Scientist: The target is ferroxidase from Euplotes crassus: MLANKRLLLKTLSARSAFFFCSIPSDKDLPMSKYHEISDHFLESLCEQFEAIDQSEIDDVILSQGVLRIDLADEKSTYIINKQSPNKQIWLSSPMSGPYRFDLDLESNKWVGKGEDCILDLLSKELSEWTGEEVQFVYENDLL

The starting minibinder is: QSEEEEREIIRRLQLEFKYLVDILMASANEDGEEPLSEEEFNEIAERIMEVQREIYQRKKRLQ

The predicted pose of the binder on its target:
Amino acid sequence: MLANKRLLLKTLSARSAFFFCSIPSDKDLPMSKYHEISDHFLESLCEQFEAIDQSEIDDVILSQGVLRIDLADEKSTYIINKQSPNKQIWLSSPMSGPYRFDLDLESNKWVGKGEDCILDLLSKELSEWTGEEVQFVYENDLL
Amino acid sequence: QSEEEEREIIRRLQLEFKYLVDILMASANEDGEEPLSEEEFNEIAERIMEVQREIYQRKKRLQ
Repeated sequence: MLANKRLLLKTLSARSAFFFCSIPSDKDLPMSKYHEISDHFLESLCEQFEAIDQSEIDDVILSQGVLRIDLADEKSTYIINKQSPNKQIWLSSPMSGPYRFDLDLESNKWVGKGEDCILDLLSKELSEWTGEEVQFVYENDLL
Repeated sequence: QSEEEEREIIRRLQLEFKYLVDILMASANEDGEEPLSEEEFNEIAERIMEVQREIYQRKKRLQ
């Protein structure tokens, strides 16, 4: 929404010294960086799902930060989406339920509450689904 | 008895899940419809997560 950007611009011009001194969010991931990293992550993951045999996966659709994967059983759907307010990636798994992942700035991996990685979870579940080894990888590992 | 009631609850939740996912995916690109606001997106995304958790837990109890 343009209104939020206009308000922020007015605030910045009037309070520049306050802005530099009082934002503890400098310890956190910037929103623009979150969008860059999460968008690339979903694009890469989309391509990796598209490479799985069509007899196992009915459809893979990425639109506006939401990745939908329909399994070939006509009933099971994964949803993986950006959740910008929390700077997270959310997963709705038909096999194990919902998860919320934070970006670990040290490893650049999306990790959950138990420090499990989203790609390890998906790799395990898709390997069980297909009966073959499926391994999802982060973009940096695709040399 | 209560097993059949449970399966009917799961079926209704699965229909809600599909409906919510359709809304989330249709929001902007293909139909020219007005996109979801950030608030609307977040509410639907939260509900999808809740519905999937409920489906999973109920299916697990039937096993």

Colleague: All structures and effects on binding here come from a prediction model, so they are presumably reasonable guesses rather than measurements.

Scientist: What does Phe17Tyr/Lys18Leu/Arg53Gly do to the binder in the first trial?

Colleague: It is predicted to improve binding and becomes the parent sequence. Phe17, in helix 1, rested against target Thr77. Tyrosine adds a hydroxyl and hydrogen-bonds to the target's Thr77 backbone and Ser92, which may explain the gain, though no swap is isolated. Leu18 only grazes the target, and Gly53 gives up most of arginine's contact with target Pro98.

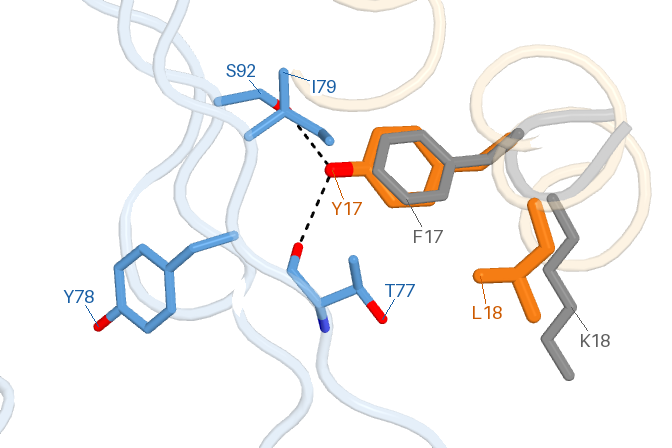
Phe17Tyr/Lys18Leu near target Thr77 and Ser92, with old side chains gray, new ones orange and target residues blue. The close-ups each come from a single predicted structure, whose polar contacts are dashed; the text counts only contacts that most of the models share.

Scientist: What about Leu18Asp/Asp22Ile/Ala28Ser/Asn29His?

Colleague: Predicted binding is about the same, so the parent sequence stays. Ile22 loses aspartate's salt bridge to target Arg68, while Ser28 and the loop residue His29 touch target Gln64. Either that bridge matters little or the new contacts offset it.

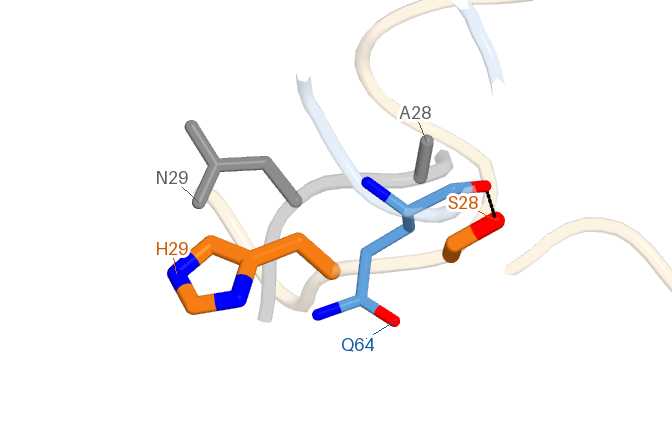
Ala28Ser/Asn29His beside target Gln64.

Scientist: And Ala28Lys/Glu46Thr/Gly53Ile?

Colleague: That is a far poorer predicted binder, with no reliable placement on the target. Glu46, in helix 2, lay against target Trp90 and formed a salt bridge with target Arg100. Threonine is too short and uncharged to do the same, although the other swaps could also contribute.

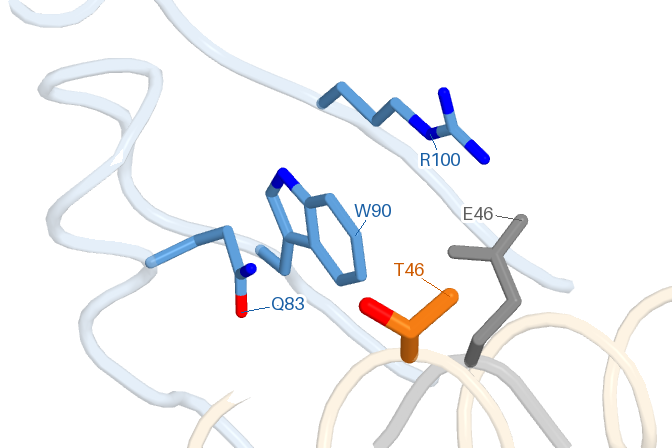
Glu46Thr near target Trp90 and Arg100.

Scientist: How does Glu38Leu/Glu46Asn/Met49Lys/Gln52Asn fare?

Colleague: It is predicted to impair binding severely, and the binder sits differently. Met49 nestled among target Trp90, Leu91, Ser92, Pro98 and Tyr99. Lys49 moves to target Thr77, and Leu38 takes over part of the vacated patch. That largely nonpolar surface probably suits a charge poorly. Both asparagines also lose their predecessors' polar contacts.

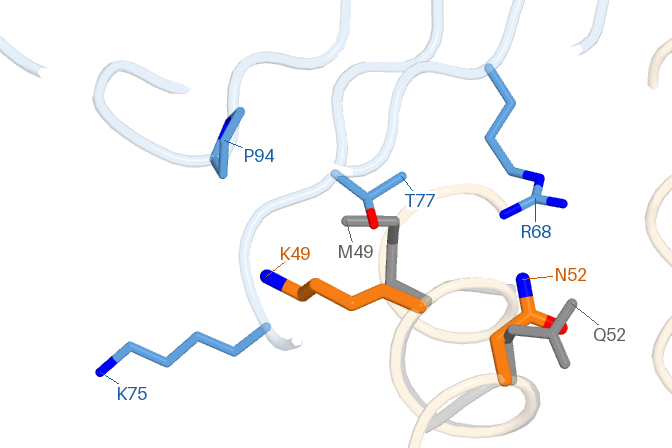
Met49Lys/Gln52Asn with target Arg68, Lys75, Thr77 and Pro94.

Scientist: What happens with Phe41Leu/Ala45Ser/Glu46Asp?

Colleague: It is a poorer predicted binder. Leu41 loses phenylalanine's contact with target Val66. Ser45 and Asp46 still touch target Trp90, but the salt bridge to Arg100 disappears. Aspartate is one carbon shorter than glutamate, so reach seems to matter as well as charge.

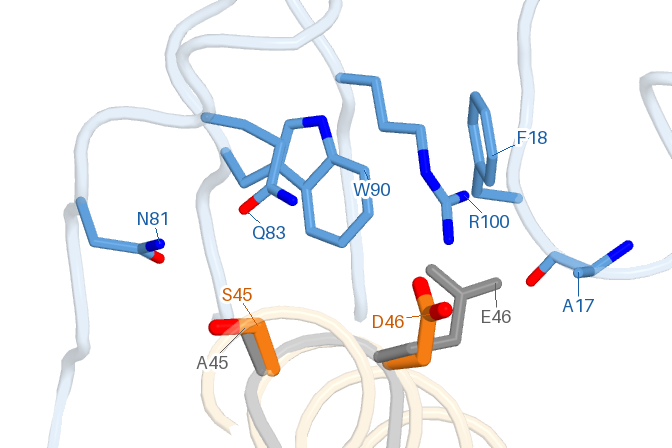
Ala45Ser/Glu46Asp near target Trp90 and Arg100.

Scientist: Next is Met25Leu/Ala28Ser/Ala45Leu/Gln52Glu.

Colleague: These swaps are predicted to impair binding greatly, leaving no dependable model of the complex. Met25 covered target Ile61, Val66 and Arg68, and branched leucine may fit there differently. Gln52 hydrogen-bonded to target Ser92, and glutamate would put a charge against that uncharged stretch.

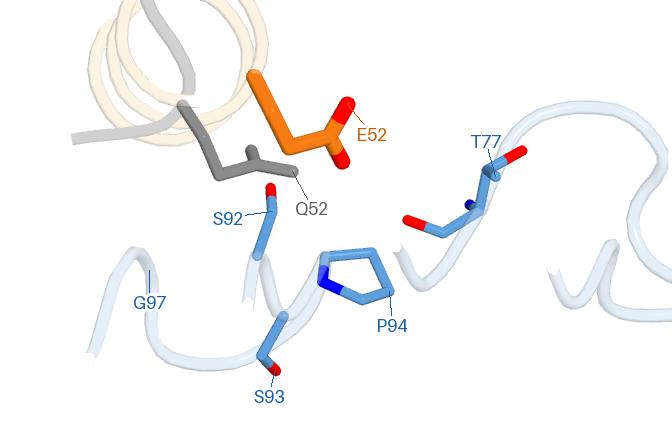
Gln52Glu near target Ser92, Ser93 and Gly97.

Scientist: What of Asp22Ser/Glu30Leu/Glu46Leu/Gln52Leu?

Colleague: The result is a much poorer predicted binder. Leu46 and Leu52 keep their packing, and loop position 30 still makes no lasting contact. However, the salt bridges to target Arg68 and Arg100 go, as do the hydrogen bonds from binder positions 17 and 52 to target Ser92. Packing apparently cannot cover so many polar losses.

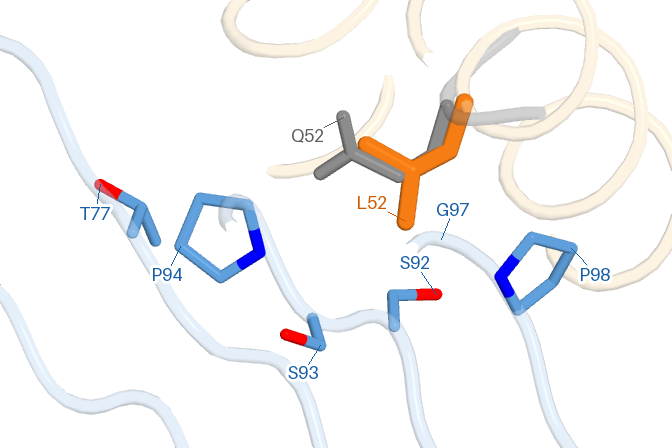
Gln52Leu near target Ser92, Gly97 and Pro98.

Scientist: And Val21Ala/Ala28Leu/Glu33Val/Gln52Met?

Colleague: Predicted binding is essentially unchanged, and the swaps are not kept. Ala21 retains target Ile79 but loses Arg68. Met52 fills glutamine's place, though neither it nor Tyr17 hydrogen-bonds to target Ser92. Leu28 reaches target Ser63, Gln64 and Val66, where alanine only brushed Gln64, so gains and losses may cancel.

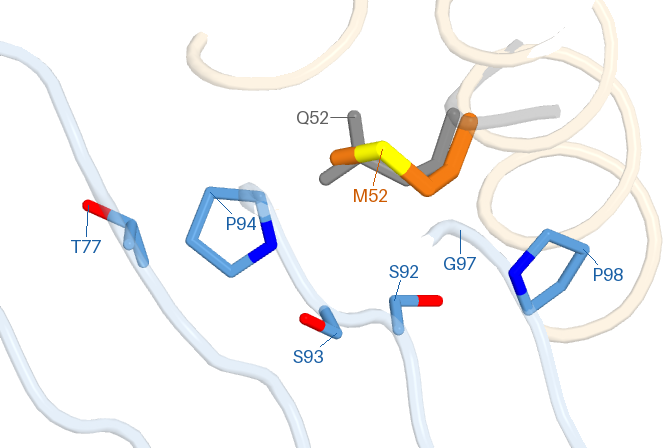
Gln52Met near target Ser92, Ser93 and Pro94.

Scientist: What does Leu15Ala/Tyr17Phe/Gln57Glu do?

Colleague: It makes little difference to predicted binding. Binder positions 15 and 57 stay off the target. Phe17 loses tyrosine's hydrogen bonds but packs against target Thr77, Ile79 and Ser92. The ring may therefore matter more than the hydroxyl, which cautions against crediting the first trial's gain to that group.

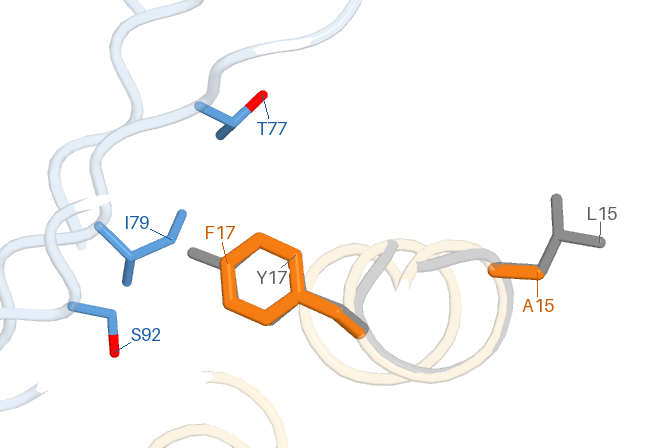
Tyr17Phe/Leu15Ala with target Thr77, Ile79 and Ser92.

Scientist: How about Ala28Leu/Asn29Glu/Asn42Gln/Ala45Leu?

Colleague: This is a better predicted binder and becomes the parent sequence. Leu28, at the end of helix 1, lies against target Ser63, Gln64 and Val66, with backbone hydrogen bonds to the first two. Gln42 preserves the hydrogen bond to target Gln83, Leu45 meets target Asn81 instead of Trp90, and Glu29 makes no lasting contact. Leu28 plausibly helps by covering more surface, but its earlier appearance brought no net gain, so the credit belongs to the set.

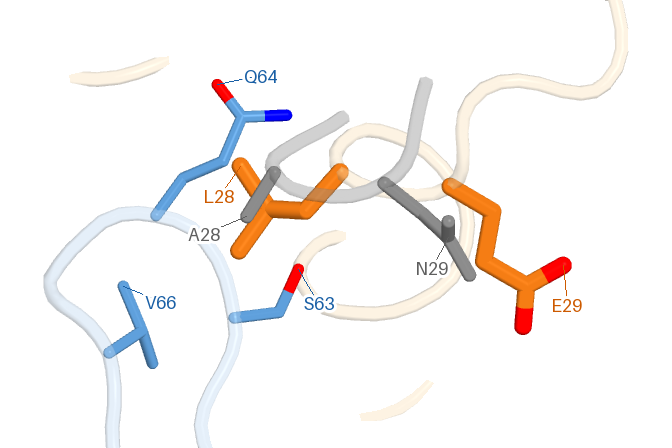
Ala28Leu/Asn29Glu beside target Ser63, Gln64 and Val66.

Scientist: From there, what does Leu28Gly/Leu45Val/Met49Phe/Gly53Trp give?

Colleague: A far poorer predicted binder, shifted on the target. Gly28 gives up nearly all of leucine's contacts, Val45 returns to target Trp90, and Trp53 leans on target Pro98. Phe49 misses target Tyr99, and Glu46 loses its salt bridge. The rigid rings may displace helix 2 where flexible methionine fitted.

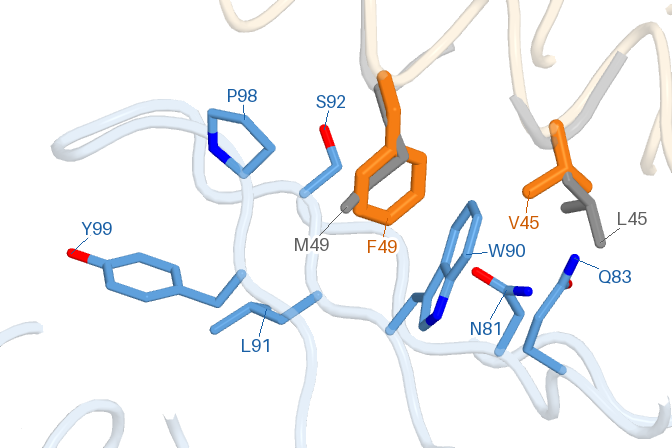
Met49Phe/Leu45Val near target Trp90, Pro98 and Tyr99.

Scientist: And Val21Tyr/Asp22Asn/Leu24Phe?

Colleague: That is predicted to impair binding sharply, and no convincing binding mode emerges. Val21 fitted against target Arg68 and Ile79, while Leu24 skimmed target Val66. Two aromatic rings could crowd this face of helix 1, and Asn22 lacks the charge for a salt bridge.

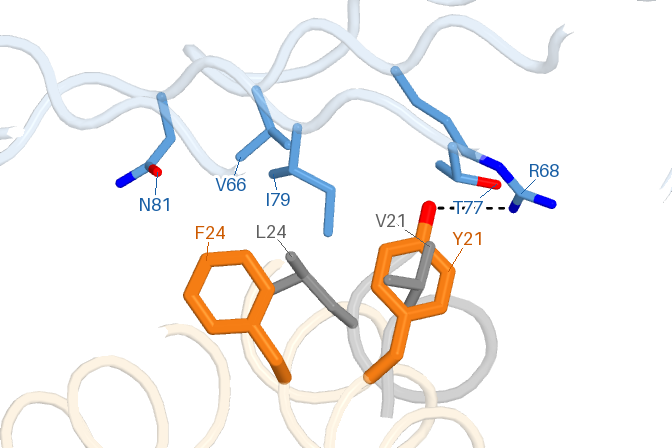
Val21Tyr/Leu24Phe near target Val66, Arg68 and Ile79.

Scientist: What about Leu18Glu/Met25Phe/Glu46Gln/Met49Asp?

Colleague: It is predicted to impair binding. Asp49 takes over the salt bridge to target Arg100 that neutral Gln46 cannot make, but keeps only Trp90 of methionine's packing partners. Phe25 adds target Val66, while Leu28 loses its backbone hydrogen bonds. Relocating the bridge does not appear to repay those losses.

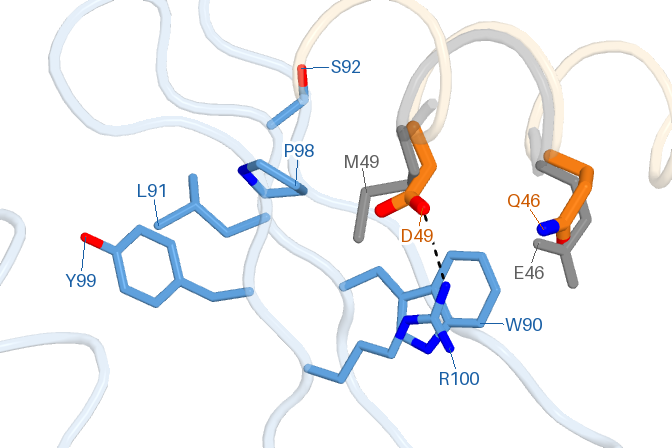
Met49Asp/Glu46Gln near target Trp90, Pro98 and Arg100.

Scientist: How does Tyr17Glu/Met25Leu/Glu46Asp/Tyr56Met come out?

Colleague: As a much poorer predicted binder, whose position is uncertain. It removes the ring beside target Thr77 and the one lying on target Met95, Ser96 and Gly97. It also alters Met25 and shortens the acid facing target Arg100, so the cause cannot be singled out.

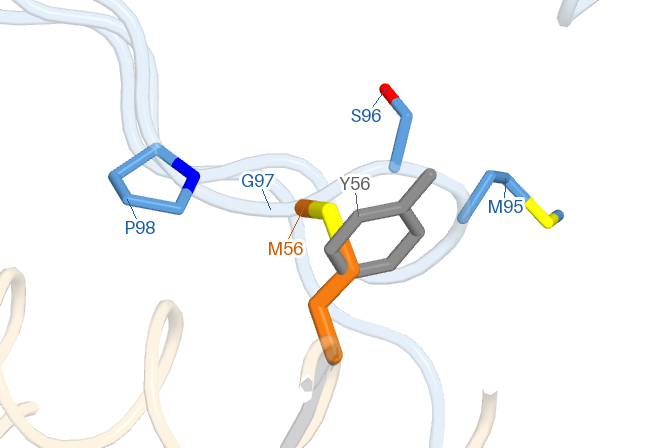
Tyr56Met overlaid on the parent complex near target Met95, Ser96 and Gly97.

Scientist: And Leu28Ser/Gln42Asn/Glu46Asp/Tyr56Met?

Colleague: This set is predicted to impair binding. Ser28 hydrogen-bonds to target Ser63 but loses Val66, and Asn42 drops the hydrogen bond to target Gln83. Asp46 again misses target Arg100, and Met56 loses target Met95. The previous trial shares those last two swaps, so its larger decline probably involves Tyr17Glu or Met25Leu.

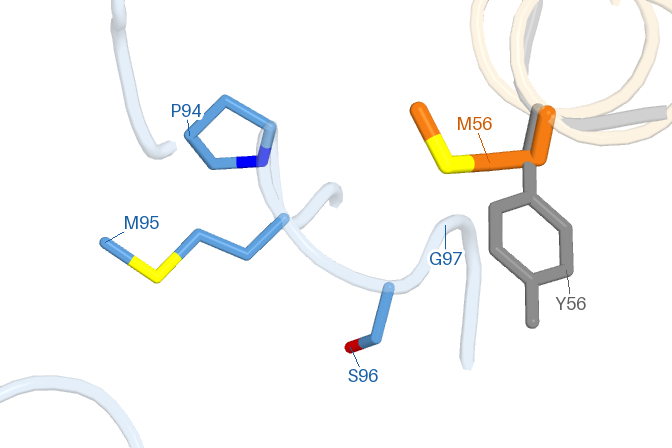
Tyr56Met beside target Met95, Ser96 and Gly97.

Scientist: What happens with Tyr17His/Met25Glu/Ile48Gly?

Colleague: They are predicted to impair binding heavily, with no trustworthy arrangement of the complex. Histidine is smaller and more polar than the tyrosine beside target Thr77, and Glu25 would bring a charge near target Ile61. Ile48 hardly touched the target, but glycine could destabilize helix 2.

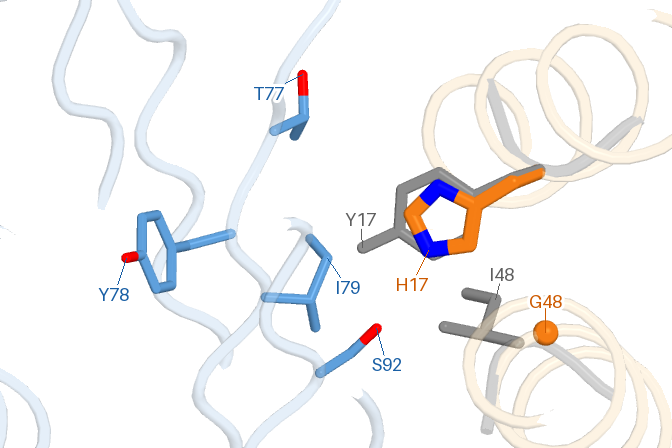
Tyr17His/Ile48Gly overlaid on the parent complex near target Thr77 and Ser92.

Scientist: What of Leu24Asp/Glu46Asp/Gln52Arg?

Colleague: It is a far poorer predicted binder and cannot be placed with confidence. Gln52 hydrogen-bonded to target Ser92 and the Ser93 backbone, where long, charged arginine may not fit. Asp24 would put an acid beside target Val66, and Asp46 again shortens the reach toward Arg100.

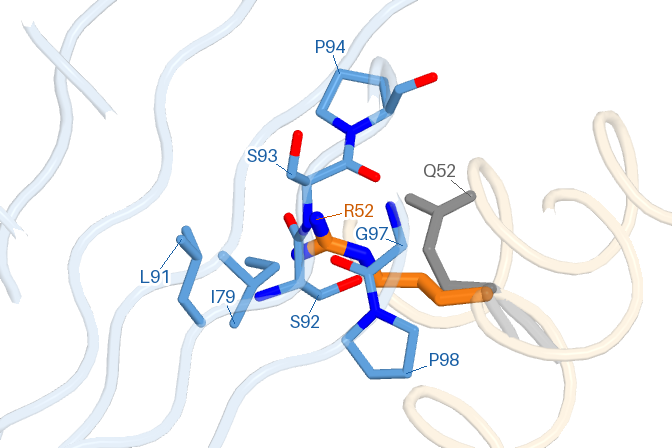
Gln52Arg overlaid on the parent complex near target Ser92, Ser93 and Gly97.

Scientist: And Leu18Phe/Asp22Pro/Leu24Phe/Leu28Glu?

Colleague: The combination is predicted to impair binding severely, and the model finds no reliable fit. Proline likely disrupts helix 1, besides removing the acid that paired with target Arg68. Glu28 replaces the nonpolar side chain against target Val66, and both phenylalanines add bulk where leucines made only glancing contact.

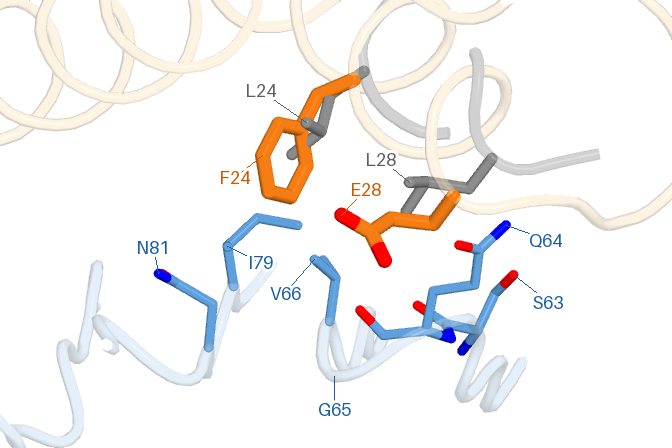
Leu28Glu/Leu24Phe overlaid on the parent complex near target Ser63, Gln64 and Val66.

Scientist: Which design is best overall?

Colleague: The one carrying Phe17Tyr/Lys18Leu/Ala28Leu/Asn29Glu/Asn42Gln/Ala45Leu/Arg53Gly, a better predicted binder than the start, with a confidently modelled interface: QSEEEEREIIRRLQLEYLYLVDILMASLEEDGEEPLSEEEFQEILERIMEVQGEIYQRKKRLQ

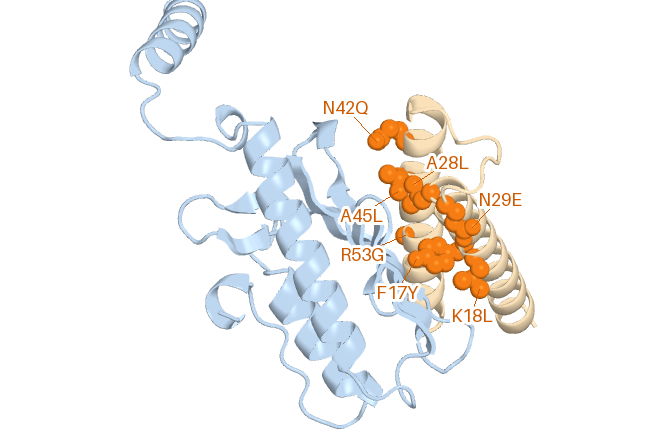
The final complex, with the target pale blue, the binder pale orange and side chains that differ from the start as orange spheres.

Scientist: So what does this target want from a binder?

Colleague: On helix 1, the predictions favor tyrosine or phenylalanine at 17 against target Thr77 and Ser92, a small nonpolar residue at 21, methionine at 25 against target Ile61 and Arg68, and leucine at 28 against target Ser63, Gln64 and Val66. Asp22 pairs with target Arg68 but seems replaceable.

On helix 2, they favor Met49 on the target's Trp90 and Pro98 patch, and Glu46 for its reach to target Arg100. Position 52 suits glutamine, or possibly methionine, beside target Ser92, and Tyr56 covers target Met95 through Gly97. Phe41, Gln42 and Leu45 add contacts with target Val66, Gln83 and Asn81, respectively.

Because the swaps came in groups, each preference is an inference. The predictions argue against charges at binder positions 17, 25, 28, 49 and 52, bulky rings at 21 and 24, proline within helix 1, and shortening or neutralizing Glu46.